Nanobody substitutions against a Sphingomonas gp6-like connector protein

The chemical problem at this site was to cover leucine and phenylalanine side chains while also accommodating the serines, threonine and acidic residues among them. The site, formed by helices and adjoining loops, belonged to a phage gp6-like head-tail connector protein from Sphingomonas, and the binder was a nanobody (VHH). Every structure and every verdict on binding here was computed rather than measured.

Target sequence: MAEIVSLATAREWLKVDDEISDSLLQSLISTAVQFVADYMERPLTGERGWPDGQLPPPVVHGIRVALIDLFNNPEDPFSNLTALTALVGPYSRPSVG

Starting nanobody: EVQLVESGGGLVQPGGSLRLSCAASGFTVGVYFMGWFRQAPGQEREFVAWIAGFSGDTYYSDSAKGRFTISRDNAKNTVYLQMNSLKPEDTGVYFCAKLNWRSVSTGEGASWGQGTQVTVSS

Backbone model:
């Protein structure tokens, strides 16, 4: 699978170094990416996703927002989706009606 | 209210298998890190495995790797621990936990079930 967010990028976004192991950080990244994909009701990569894994910048920023939220709000992640909706809404699966 | 109810424990011979279940209510298991811990008499609770929300990424303690599998069924809001090749040192009370990432290996701040007893002896 194409790597959407590298460990190095995530560490820059979260302003952390070795305070979190690579394996746990990768799991937070995967969680944030999958949450955004589920929220948008569309795959982000692969045959049905964006070509070559090149996501629109607002979708990438949505992943950043989701990752920061998960990192900073471990007790109740994703409880306020206003910013995420504004960023990724235009790219989400169209609603009929 | 968060509730976790473990089941599936019992007495088993060395080399045997058990499947533990953790039925959750009051929250959606697929959103959170969920885990299993165990406690032998006179010992502190010990991390066994966790599963990440959404992605389903898993991680195991050294003693569980290769023998135990954590999984979940989001439709049933249930987490499982399949335990194979059981050894006497696996004996203890097994607890399901709703976790956060800061303490997935320690369980600090977790919500716990009441536990289910696993006894491995001939």
């Amino acid at each position: 699978m194409a790597e959407i967010v590298s460990l190095a990028t995530a560490r820059e976004w979260l302003k952390v170094d070795d305070e979190i192991s690579d394996s746990l950080l990768q799991s937070l990244i995967s969680t944030a990416v999958q949450f955004v994909a589920d929220y948008m009701e569309r795959p982000l990569t692969g045959e049905r996703g964006w070509p070559d894994g090149q996501l629109p910048p607002p979708v990438v920023h949505g992943i950043r927002v989701a990752l920061i939220d998960l990192f900073n709000n471990p007790e109740d992640p994703f409880s306020n989706l206003t910013a995420l909706t504004a960023l990724v809404g235009p790219y989400s699966r169209p609603s009929v009606g | 209210e968060v509730q976790l109810v473990e089941s599936g424990g019992g007495l088993v011979q060395p080399g045997g298998s058990l499947r533990l279940s953790c039925a959750a209510s009051g929250f959606t298991v697929g959103v959170y890190f969920m885990g299993w811990f165990r406690q032998a008499p006179g010992q502190e609770r010990e991390f066994v495995a966790w599963i990440a929300g959404f992605s389903g990424d898993t991680y195991y303690s050294d003693s569980a790797k290769g023998r135990f599998t954590i999984s979940r069924d989001n439709a049933k809001n249930t987490v499982y621990l399949q335990m194979n090749s059981l050894k006497p040192e696996d004996t203890g009370v097994y607890f399901c936990a709703k976790l956060n990432w800061r303490s997935v290996s320690t369980g600090e701040g977790a919500s716990w079930g009441q536990g289910t007893q696993v006894t491995v002896s001939s």

Each trial altered the template, meaning the best nanobody up to that point. Numbering ran sequentially along each chain and followed no antibody scheme.

Trial 1 paired G53H with F54M in CDR2, and predicted binding was reduced. In the template, the G53 backbone hydrogen-bonded to target T31, while F54 lay against target T31, Q34, F35 and F78. The variant could not be placed reliably, and neither substitution could be blamed individually.

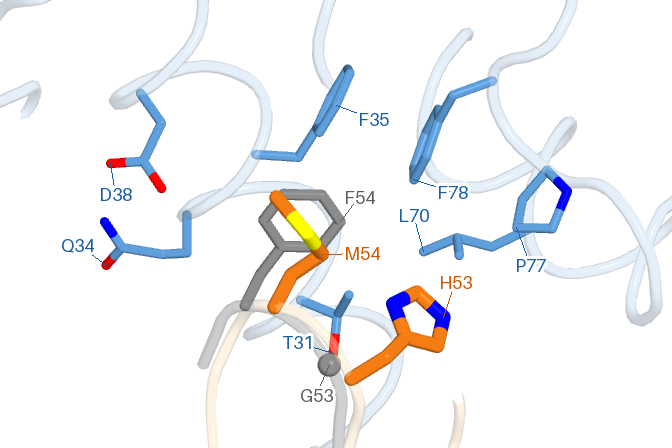
G53H and F54M near target T31, Q34, F35 and F78, with old side chains in gray, new ones in orange and target residues in blue. In every panel, a dashed line is a polar contact in that particular model; a bond that most other predictions lack is treated as absent in the text.

In trial 2, S105F in CDR3 underperformed in silico. The serine had made no consistent contact with the target, and the variant's binding geometry was uncertain, so contacts did not explain the loss.

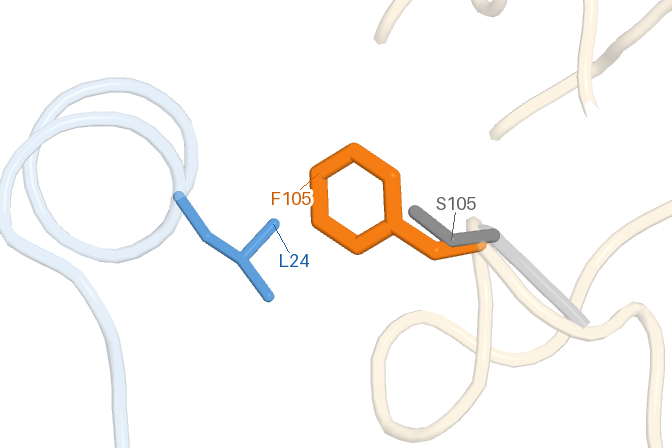
S105F beside target L24.

Trial 3 made G53P, and predicted affinity rose sharply. Proline kept the backbone hydrogen bond to target T31 and added packing against the same residue. Its ring may also have steadied CDR2 where glycine had allowed movement. This variant became the template.

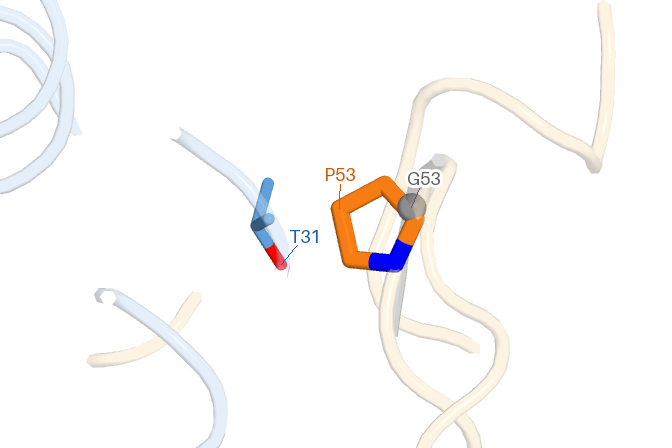
G53P beside target T31.

W101F, in trial 4, was predicted to be severely damaging. This CDR3 tryptophan had nestled among target I20, L24, L28, F71 and P74, hydrogen-bonding to the backbone of target L70 and F71. The variant had no dependable pose, perhaps because phenylalanine is smaller and lacks the indole NH donor.

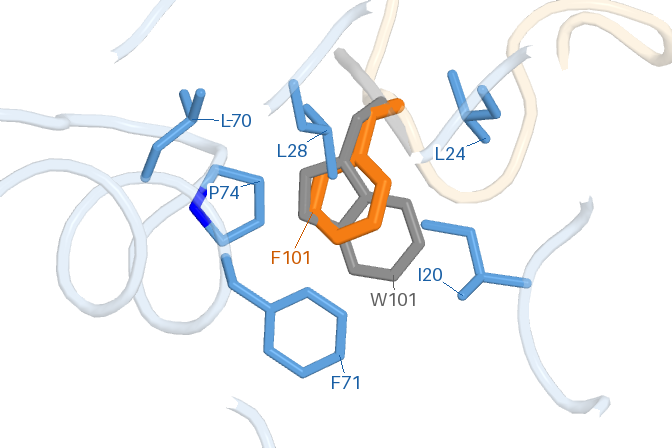
W101F among target I20, L24, L28, L70, F71 and P74.

Trial 5 combined G30R with S105F, and predicted binding improved. In CDR1, where glycine had made no steady contact, R30 formed a salt bridge with target D38. F105 only grazed target L24, and binder W101 lost its contact with target P74 and its hydrogen bond to target L70. The charge pair was a plausible source of the gain, especially as S105F had underperformed on the earlier template, but G30R was never tested alone. Both substitutions were carried forward.

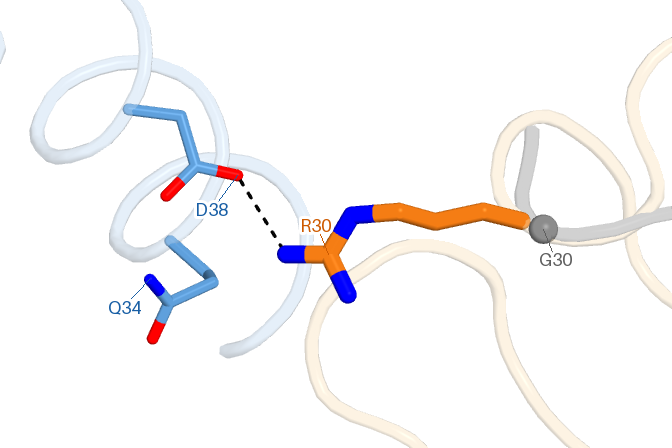
G30R near target Q34 and D38.

With F54Y, trial 6 outperformed the template in silico and replaced it. Tyrosine rested on target T31, Q34, F35 and F78, just as phenylalanine had. The added hydroxyl may have suited the partly polar surroundings, although the contacts did not establish a reason.

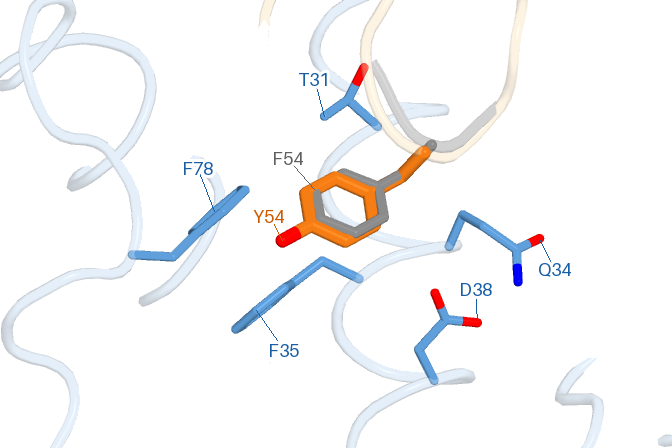
F54Y with target T31, Q34, F35, D38 and F78.

Trial 7 introduced A52L in CDR2, and predicted affinity fell steeply. Alanine had brushed target S27 and T31, whereas leucine pressed against S27. Meanwhile, binder P53 lost its hydrogen bond to target T31, and binder F33 and S55 lost their packing against target L24 and S30, respectively. The extra bulk probably pushed neighbouring residues off the helix.

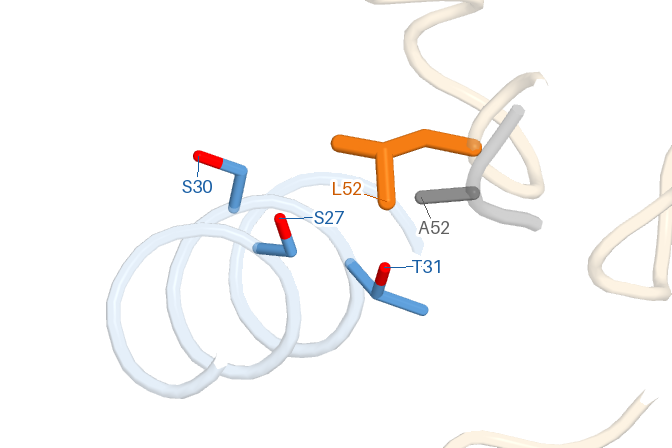
A52L near target S27, S30 and T31.

Y32F and W101E, together in trial 8, were predicted to weaken binding greatly. Binder position 32 only skimmed target E75 with either ring. E101 reached target L24, L28 and P74 but lost I20 and F71, although binder R102 gained a hydrogen bond to the target F71 backbone. A carboxylate among hydrophobic residues was the likelier cost, but the substitutions were not separated.

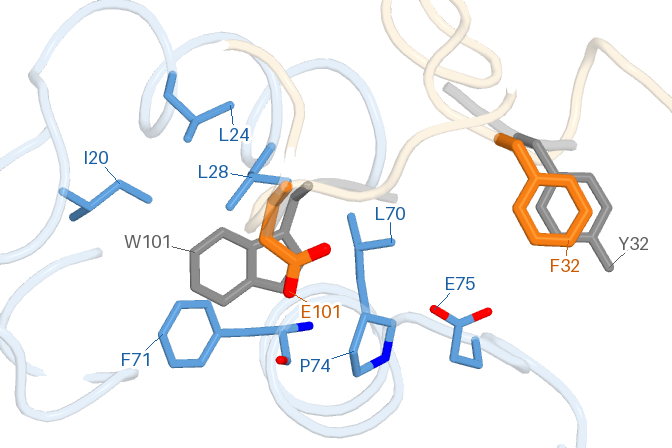
Y32F and W101E with target I20, L24, L28, F71, P74 and E75.

Trial 9 joined F33N to N100F and underperformed badly in silico. F33, in CDR1, had covered target L24 and L28, while N100, in CDR3, had touched target P74 and hydrogen-bonded to target E75. No trustworthy pose emerged. Each substitution reversed the polarity of a contact residue, so either could have contributed.

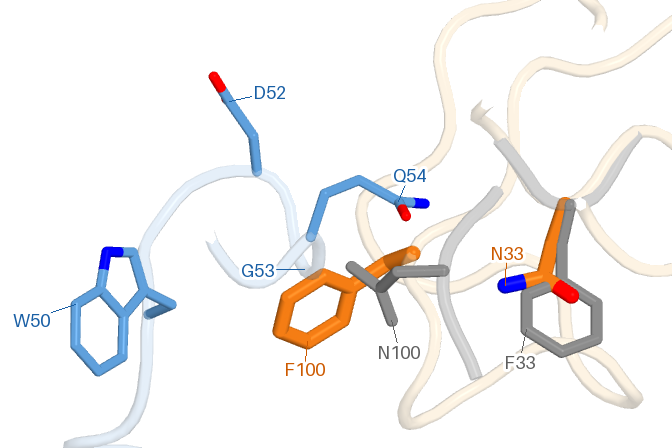
F33N and N100F, with the old binder overlaid on the new pose, near the target's W50, D52, G53 and Q54.

In trial 10, F33I greatly reduced predicted binding, and the nanobody's placement became uncertain. Hydrophobicity alone seemed insufficient here, possibly because a branched side chain could not span target L24 and L28 as the flat ring had.

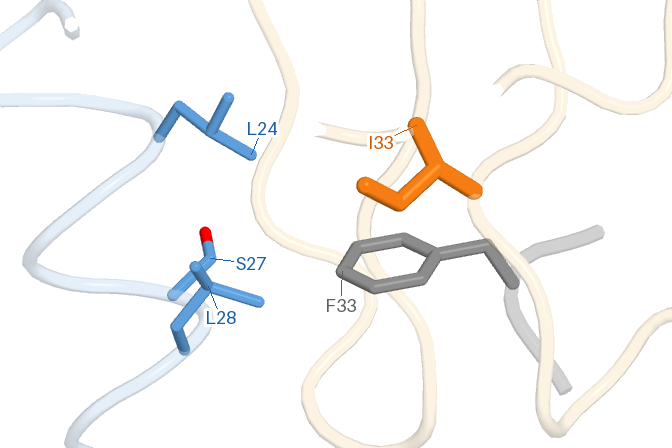
F33I near target L24, S27 and L28.

Trial 11 tested Y54D, and predicted affinity dropped a long way, with no reliable complex modelled. Aspartate removed the ring that had covered target T31, Q34, F35 and F78, and its charge was presumably a poor match for the two phenylalanines.

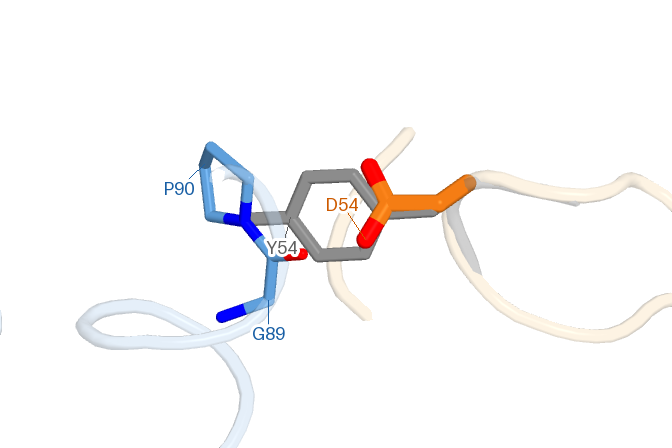
Y54D, with the old binder overlaid on the new pose, near target G89 and P90.

R102Q, in trial 12, was predicted to be tolerated, with essentially no change. Glutamine leaned on target P74 as arginine had, suggesting that this CDR3 contact did not need a positive charge. The template kept R102.

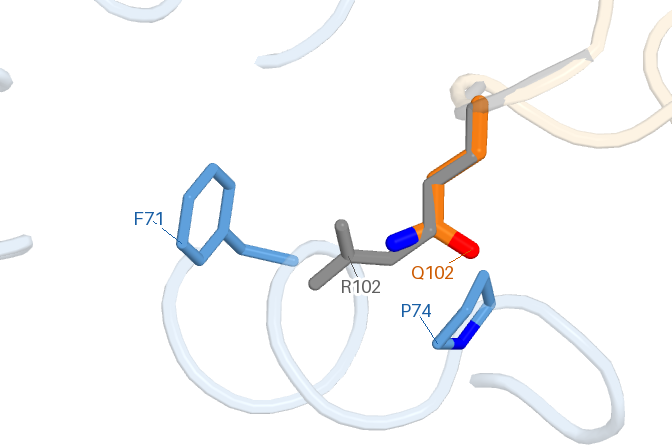
R102Q beside target F71 and P74.

Trial 13 made S55R in CDR2, which was predicted to be highly damaging. Serine's packing against target S30 gave way to a hydrogen bond, and binder R102 gained one to the target F71 backbone. However, binder P53 and D57 lost their hydrogen bonds to target T31 and S30, respectively, and binder Y54 came away from target F78. The long side chain apparently disturbed how the loop sat.

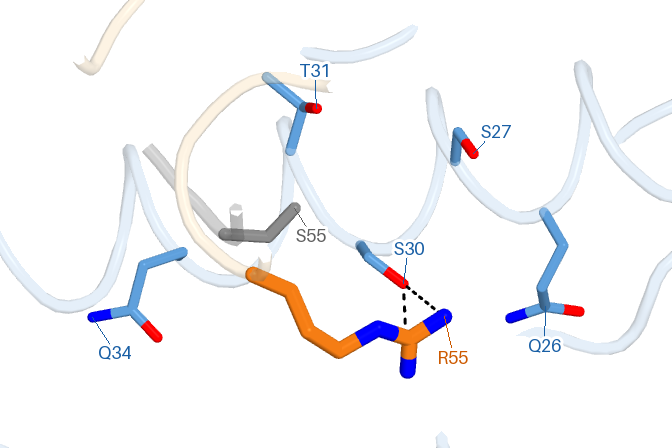
S55R with target Q26, S27, S30, T31 and Q34.

Trial 14 took F33N alone, and predicted binding was much reduced. The model found no convincing placement, and a small amide was probably a poor replacement for the ring on target L24 and L28. This substitution therefore did not need N100F to produce a large predicted loss.

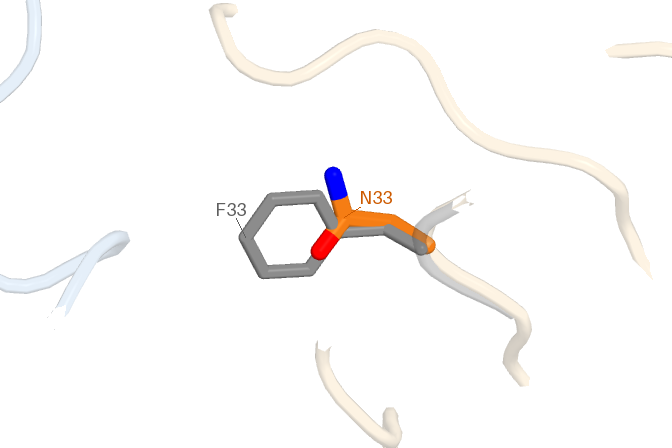
F33N, with the old binder overlaid on the new pose.

Trial 15 repeated W101F on the current template, and predicted affinity again fell heavily. Phenylalanine still met target L24, L28, F71 and P74, but it lost target I20 and the hydrogen bond to the F71 backbone. This suggested that tryptophan's reach, its NH, or both mattered beyond simple aromatic packing.

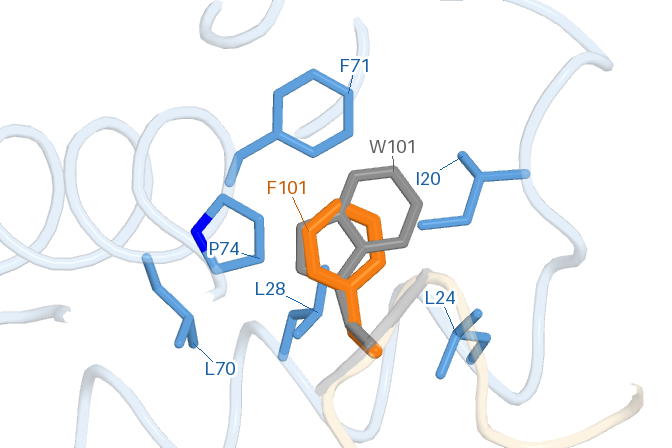
W101F with target I20, L24, L28, L70, F71 and P74.

W101R, in trial 16, underperformed by a wide margin in silico and gave no credible pose. Arginine can donate hydrogen bonds, but its charge and flexibility probably suited the target's hydrophobic patch far less than a rigid indole did.

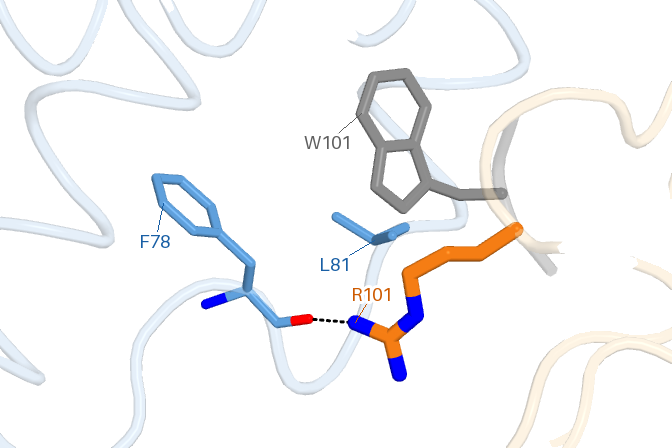
W101R, with the old binder overlaid on the new pose, near target F78 and L81.

In trial 17, D57I in CDR2 was predicted to weaken binding. Aspartate had packed against target S27 and hydrogen-bonded to target S30. Isoleucine touched both serines but could not accept that bond, which likely accounted for the decline.

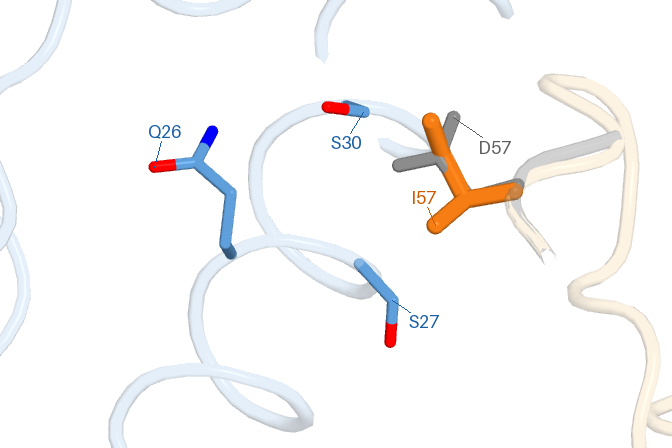
D57I near target Q26, S27 and S30.

Trial 18 made S55T, and predicted binding was sharply reduced. Threonine kept the contact with target S30, but binder D57 lost its hydrogen bond to that residue, as it had with S55R. Even one added methyl group seemed too much for this space.

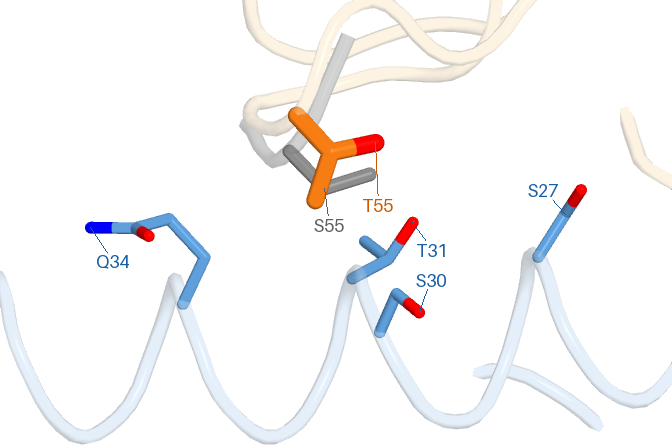
S55T with target S27, S30, T31 and Q34.

Trial 19 combined P53H with Y59Q in CDR2, and predicted affinity fell far below the template's. Histidine touched target T31 without proline's backbone hydrogen bond, and glutamine scarcely reached target S23, where tyrosine had rested. Binder W50, Y54 and S55 lost their packing against target S27, F78 and S30, respectively, although binder R102 gained a hydrogen bond to the target F71 backbone. CDR2 appeared to have loosened, but the effect could not be assigned to either substitution.

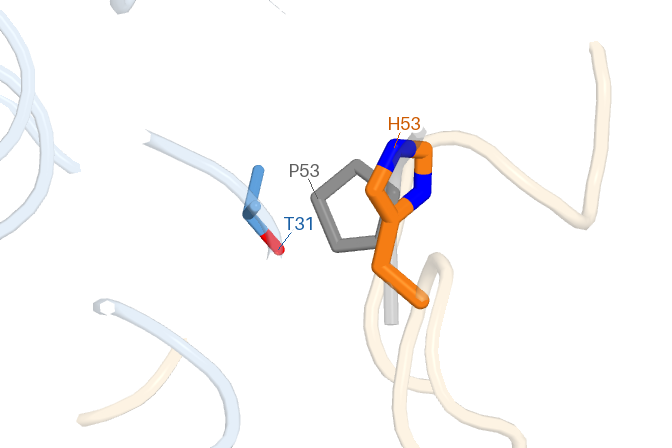
P53H beside target T31.

The best design overall came from trial 6 and carried G30R, G53P, F54Y and S105F. It far outperformed the starting nanobody in silico, and its interface was modelled with confidence.

Final nanobody: EVQLVESGGGLVQPGGSLRLSCAASGFTVRVYFMGWFRQAPGQEREFVAWIAPYSGDTYYSDSAKGRFTISRDNAKNTVYLQMNSLKPEDTGVYFCAKLNWRSVFTGEGASWGQGTQVTVSS

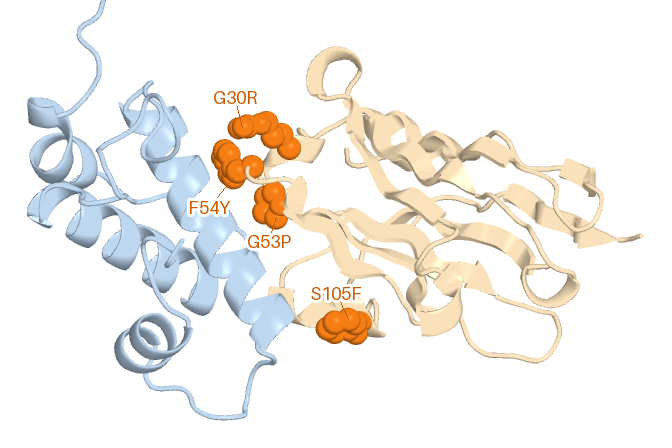
The final complex, with the target in pale blue, the binder in pale orange and side chains that differ from the start as orange spheres.

The predictions favored a binder with aromatic side chains over the target's hydrophobic patches. These were tryptophan at 101, reaching target I20, L24, L28, F71 and P74 and bonding to the F71 backbone; phenylalanine at 33, on target L24 and L28; and tyrosine at 54, on target F35 and F78. Along the target helix bearing S27, S30 and T31, they favored proline at binder position 53, small residues at 52 and 55, and a hydrogen-bonding aspartate at 57. Arginine at binder position 30, opposite target D38, was supported only in combination with F105, while position 102 accepted arginine or glutamine. The predictions argued against replacing W101 even with phenylalanine, removing the rings at binder positions 33 or 54, adding bulk at 52 or 55, and trading the hydrogen bond at 57 for hydrophobic contact.